The target is a Cro/Cl family transcriptional regulator.

Target sequence: MAPNSLGEIIKKIRVPVVAKACGCSPRAIYKWIANGSLPRTDYTDETNYAEKIALASGGQFTAAQIREVSKPKAA

Starting antibody Fv, with the heavy chain (HC) and light chain (LC) each numbered sequentially: VH: EVQLVESGGVVVQPGGSLRLSCAASGFILRHAVTSWVRQAPGKGLEWVSLINFGGNDKYYADSVKGRFTISRDNSKNSLYLQMSSLRAEDTALYYCASIRFEFTADGNGIKMVWGKGTTVTVSS VL: DIQMTQSPSSLSASVGDRVTITCQASQVIYDLLNWYQQKPGKAPKLLIYDATTLQTGVPSRFSGSGSGTDFTFTISSLQPEDIATYYCQQDMGEPITFGPGTKVDIK

Predicted structure:
Amino acid sequence: MAPNSLGEIIKKIRVPVVAKACGCSPRAIYKWIANGSLPRTDYTDETNYAEKIALASGGQFTAAQIREVSKPKAA
Amino acid sequence: EVQLVESGGVVVQPGGSLRLSCAASGFILRHAVTSWVRQAPGKGLEWVSLINFGGNDKYYADSVKGRFTISRDNSKNSLYLQMSSLRAEDTALYYCASIRFEFTADGNGIKMVWGKGTTVTVSS
Amino acid sequence: DIQMTQSPSSLSASVGDRVTITCQASQVIYDLLNWYQQKPGKAPKLLIYDATTLQTGVPSRFSGSGSGTDFTFTISSLQPEDIATYYCQQDMGEPITFGPGTKVDIK
């Protein structure tokens, strides 16, 4: 069964772990949880946070899975 | 049956070294986030160290950084804590604890397991 | 480091009483707070995670509330088996830290 949201994945890995893996503050990681999405730069390939989260998960999730569970922000 | 069993706790002298072990059964340790948590006699809980799923990232409390090393052997489904330069304030019951997440049709949940602990006494 | 404080340090109450324990973080931790129960001579047990979510198998008399820096743990009707020390624990930042604990006794 796949996870339902980006927040579930990040909390499973733990916020401090994701923050260190991505080089971001825990506050920034919590914004991703609250928004249900990574920053736009990760969808335009300007950043690679999904790849870093996938690595921090020990390969339990792929970068594609992480981006797929992330919802675009409603317009 | 899901279980964690710690071992290796003994009486050691200040400045000494000791390796604690934590053997997991009934689940795959690599699929969990696993921590060492200690409790000094009559005191509260203190987080000591954590290793992530892949083992790439290892985390330590400031009080043990540079002296303790966490590691995992996936072939033995076991977690270790290598302790060196031991001090009297390291005297405690050391628990290992694992959290894993399950994603099911009924919803997502947490599975958490603790061992019974192993006692380390640092005394001259 | 994120310092956690708890109040009170201990309490005594009668069976059936409502018990409330508070926990404060020195920095914003949003909802990343867990509550544990530790009975004498036993390992800790997770009761509540992410401030409000009850762990599977935990009786409904236990609840948690709050966010940000101020959190509350409540036992709606204290039972004899609830004698324990209760700890909050933040999961926002490294190092992971626990509150000092609240000892709950029956009087």

All structures and binding outcomes described here were computed, and none was measured experimentally.

## Step 1: LC D31N/L32F

The LC D31N/L32F variant was predicted to be a much weaker binder than the starting design, and it had no reliable pose. In CDR-L1, LC D31 had formed a salt bridge with target K11 and a hydrogen bond with target Y30, while LC L32 lay against target K11, V15 and Y30. Losing the charge, crowding the site with a ring, or both could have been responsible.

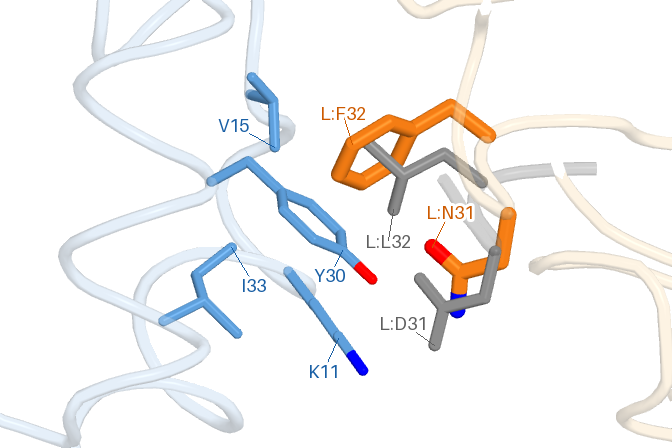
LC D31N/L32F near target K11, V15 and Y30, with old side chains in gray, new ones in orange and target residues in blue. These views use one predicted model apiece and draw its polar contacts as dashes; the discussion ignores those that don't recur across predictions.

## Step 2: HC L50K, LC L32V

The HC L50K/LC L32V variant bound far worse in the model, which could not place it with confidence. HC L50, in CDR-H2, had only grazed target V17. Lysine may have brought an unfavorable charge toward this basic surface, and valine may have been too short to replace leucine against target V15 and Y30.

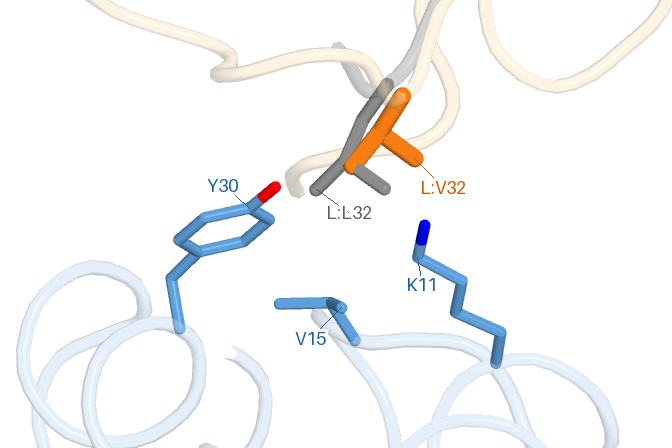
LC L32V, overlaid on the earlier pose, with target K11, V15 and Y30.

## Step 3: LC D91V/E94W

The predicted consequence of LC D91V/E94W was greatly weakened binding, with no dependable pose. In CDR-L3, LC D91 had formed a salt bridge with target R14, and LC E94 with target K20. Hydrophobic replacements could supply neither charge pairing, which plausibly explained the loss. The starting design was retained.

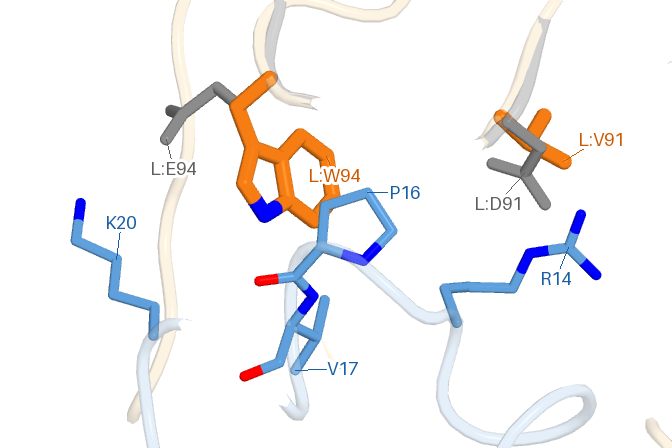
LC D91V/E94W, overlaid on the earlier pose, with target R14, P16, V17 and K20.

## Step 4: HC H31L/N52T

HC H31L/N52T was predicted to leave the binder holding the target more tightly. In CDR-H1, leucine packed against target Q60, which histidine had scarcely reached. In CDR-H2, threonine gave up the asparagine's hydrogen bond to the target A56 backbone and instead rested on target V17. Added nonpolar contact may have outweighed the lost bond. Both changes were carried forward.

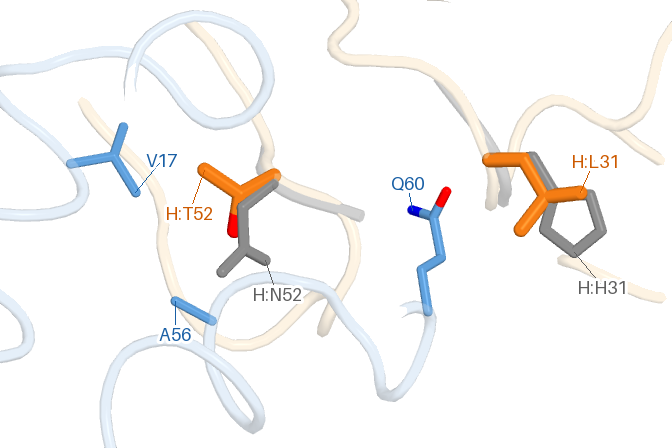
HC H31L/N52T with target V17, A56 and Q60.

## Step 5: HC F53I, LC L32N

The HC F53I/LC L32N variant was modelled as a much weaker binder than the best design so far and lacked a credible pose. The HC F53 ring, in CDR-H2, had lain against target K12, I13, S57 and Q60, a spread that isoleucine might not have covered. Asparagine at LC 32 also put a polar amide where leucine had met target V15 and Y30.

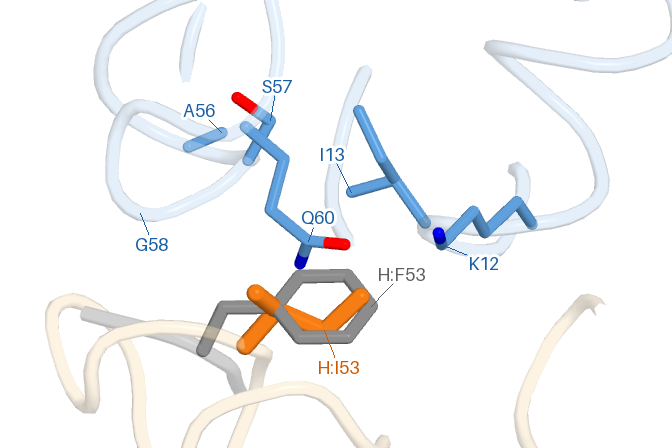
HC F53I, overlaid on the earlier pose, with target K12, I13, S57 and Q60.

## Step 6: HC F53W, LC D50K

The HC F53W/LC D50K variant was predicted to bind far worse, and its placement was uncertain. In CDR-L2, lysine replaced the acidic partner of target K11, probably turning attraction into repulsion. Tryptophan kept HC 53 aromatic but may have been too bulky beside target I13 and S57.

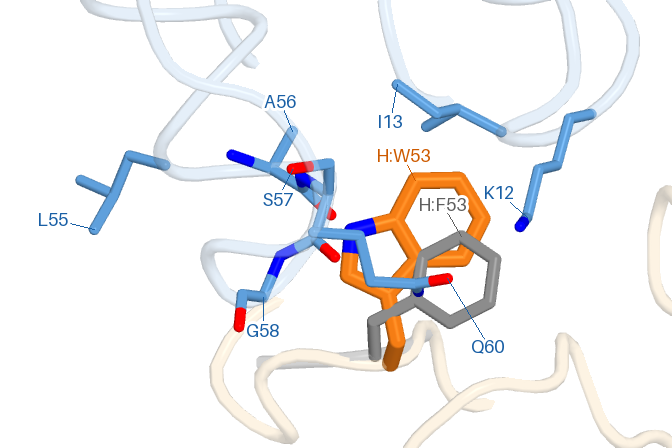
HC F53W, overlaid on the earlier pose, with target K12, I13, S57 and Q60.

## Step 7: HC G54K/F101W

The computed consequence of HC G54K/F101W was strengthened binding. In CDR-H3, phenylalanine at HC 101 had contacted target K12. Tryptophan also reached target K11 and made a backbone hydrogen bond with K12, its broader ring presumably suiting the lysines' aliphatic stems. In CDR-H2, HC K54 lay against target L55, whereas glycine had only brushed target G58. HC F103 also gained contact with target E8. Both changes were kept.

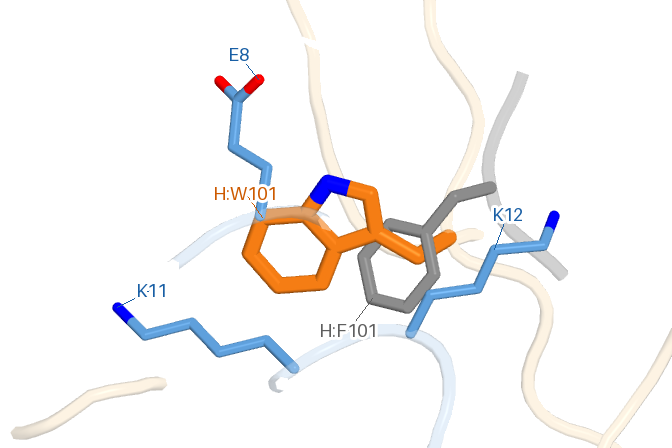
HC F101W with target E8, K11 and K12.

## Step 8: HC N108S, LC M92F

HC N108S/LC M92F was predicted to tighten binding further, and this variant became the best design so far. In CDR-H3, serine stayed against target E8 but lost the asparagine's hydrogen bond to it. In CDR-L3, phenylalanine met target P26 and R27, as methionine had. A rigid ring may have fitted proline and arginine better, although the contacts alone did not explain the gain.

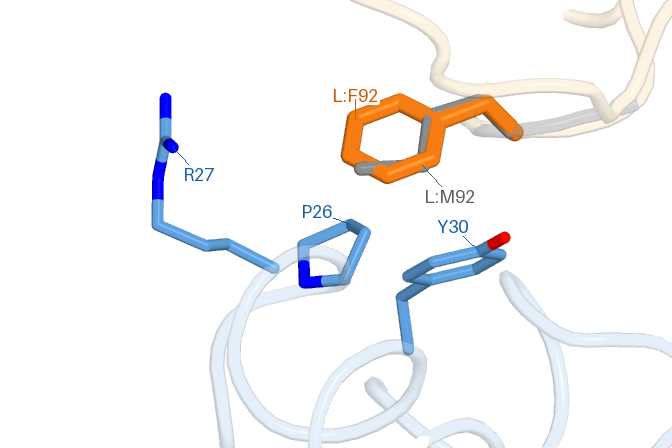
LC M92F with target P26, R27 and Y30.

## Step 9: HC S108L, LC Y30E

The HC S108L/LC Y30E variant was predicted to be a weaker binder than the best design so far. Leucine extended the HC 108 contact from target E8 to K11. Glutamate, in CDR-L1, kept the tyrosine's contact with target Y30 and added a salt bridge to target R27. However, HC L31 lost target Q60, and LC E94 lost its salt bridge to target K20, suggesting that local gains came at the expense of the wider fit.

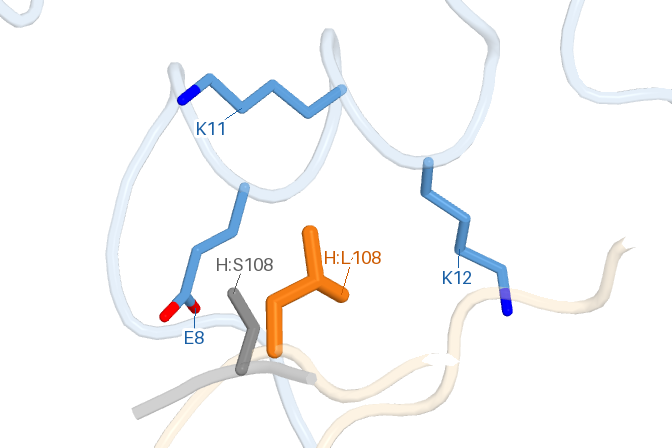
HC S108L with target E8, K11 and K12.

## Step 10: HC F53S, LC D31Y

The HC F53S/LC D31Y variant bound much worse in the model and yielded no trustworthy pose. Serine was probably too small to replace the ring against target K12, I13 and S57. Tyrosine at LC 31 put a bulky, neutral group where aspartate had hydrogen-bonded to target Y30. Either change could have disrupted the interface.

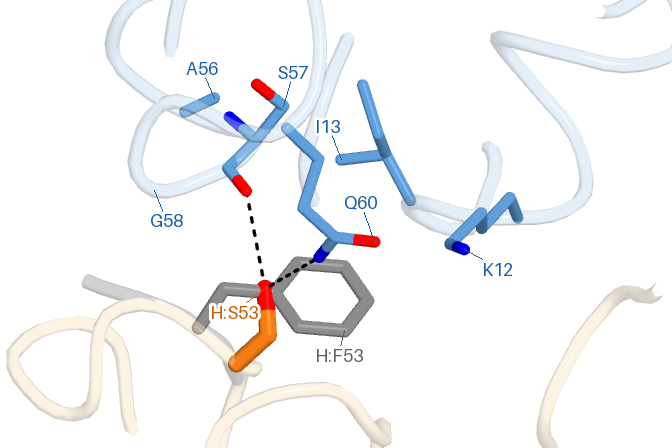
HC F53S with target K12, I13, S57 and Q60.

## Step 11: HC K54D/I99V

The predicted consequence of HC K54D/I99V was roughly preserved binding. By this stage HC K54 only skimmed target L55, A56 and G58, and aspartate was similarly peripheral, which may explain why charge reversal was tolerated. In CDR-H3, valine lost the isoleucine's marginal contact with target R14, and HC S108 separated from target E8. Neither change was adopted.

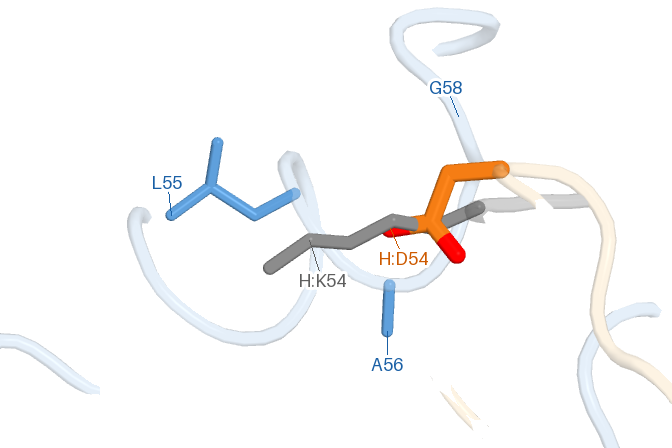
HC K54D with target L55, A56 and G58.

## Step 12: HC V33I/F103L

HC V33I/F103L was expected to leave the binder holding the target less tightly. In CDR-H3, HC F103 had covered target M1, A2, P3, E8, K12 and F61, whereas leucine merely brushed M1. In CDR-H1, the HC 33 contact moved from target R14 to I13.

HC L31 also lost target Q60, HC F53 lost target K12, and HC W101 lost its backbone hydrogen bond. A hydrogen bond from HC K54 to the target G58 backbone and a regained salt bridge between LC D31 and target K11 apparently did not compensate.

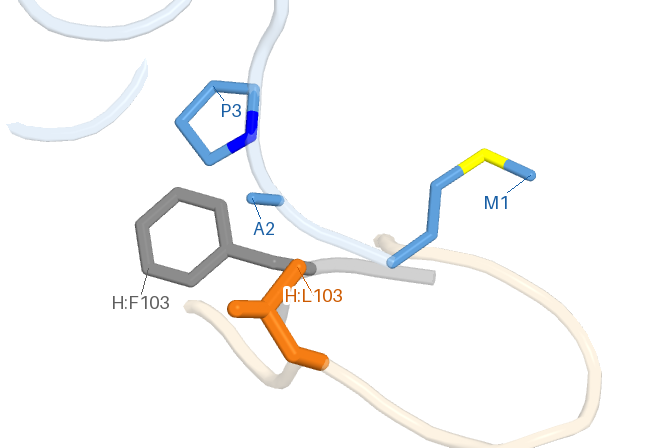
HC F103L with target M1, A2 and P3, the earlier binder overlaid on the new pose.

## Step 13: HC S108N, LC Y30L

The HC S108N/LC Y30L variant was computed to be a much weaker binder than the best design so far, with no convincing pose. Asparagine at HC 108 had been compatible with target E8 in earlier designs. This cast more suspicion on the loss of the LC Y30 ring against target Y30, although that change was not tested alone.

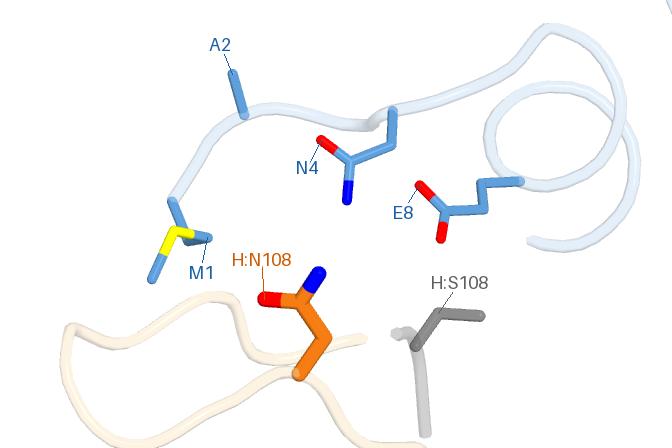
HC S108N, overlaid on the earlier pose, with target M1, A2, N4 and E8.

## Step 14: LC Y30T/L32F

The LC Y30T/L32F variant was predicted to bind far worse and could not be positioned reliably. Both original residues had rested on target Y30, and LC L32 also on target V15. Shrinking one side chain while enlarging the other probably spoiled the fit of CDR-L1 against these helical residues.

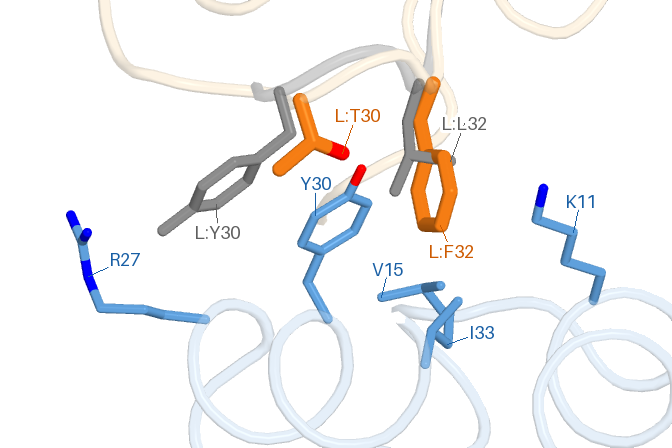
LC Y30T/L32F, overlaid on the earlier pose, with target K11, V15, R27 and Y30.

## Step 15: HC V33L/Y59S

The modelled consequence of HC V33L/Y59S was essentially unchanged binding. Leucine maintained the valine's contact with target R14. In CDR-H2, serine lost the tyrosine's packing against target V17 and only grazed K20, but HC K58 gained a backbone hydrogen bond with target K20, possibly offsetting the loss. The changes were not carried forward.

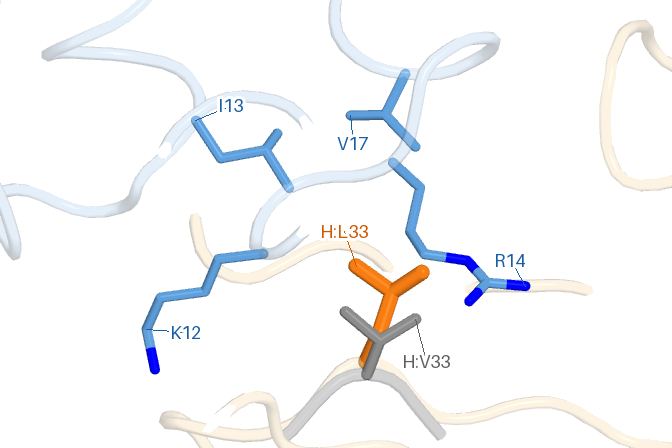
HC V33L with target K12, I13, R14 and V17.

## Final design and target preferences

The best design overall came from step 8 and carried HC H31L/N52T/G54K/F101W/N108S and LC M92F. It was predicted to bind far better than the starting design, with moderate confidence in the interface.

Final sequence: VH: EVQLVESGGVVVQPGGSLRLSCAASGFILRLAVTSWVRQAPGKGLEWVSLITFKGNDKYYADSVKGRFTISRDNSKNSLYLQMSSLRAEDTALYYCASIRWEFTADGSGIKMVWGKGTTVTVSS VL: DIQMTQSPSSLSASVGDRVTITCQASQVIYDLLNWYQQKPGKAPKLLIYDATTLQTGVPSRFSGSGSGTDFTFTISSLQPEDIATYYCQQDFGEPITFGPGTKVDIK

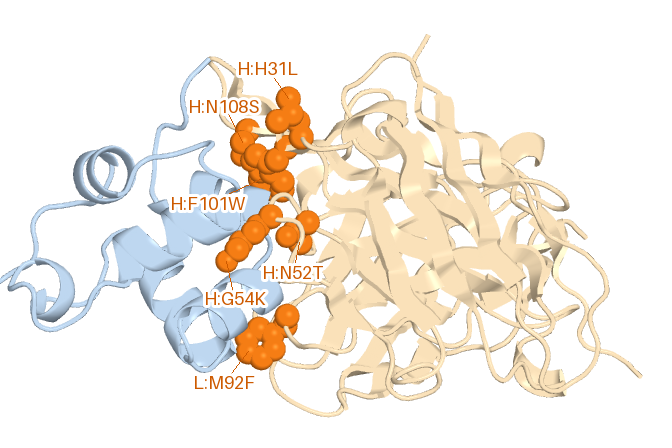
The final complex, with the target in pale blue, the binder in pale orange and side chains that differ from the start as orange spheres.

Because changes were made in pairs, preferences at single positions remained inferences. The predictions favored acidic residues at LC 50, 91 and 94, facing target K11, R14 and K20, and aspartate at LC 31 beside target Y30. They also favored aromatic packing: HC F53 on target K12, I13 and S57, HC W101 on target K11 and K12, HC F103 on the target N terminus and F61, LC Y30 on target Y30, and LC F92 on target P26 and R27. Smaller side chains completed the fit, with LC L32 on target V15 and Y30, HC L31 on target Q60, HC T52 on target V17 and HC S108 on target E8.

Some variation was tolerated at HC 33, 54, 59 and 99. The predictions argued against neutralizing or reversing the LC acidic residues and against trading the HC F103 ring for leucine. They also disfavored every variant that replaced HC F53, LC Y30 or LC L32, suggesting that these sites needed a particular shape as well as hydrophobicity.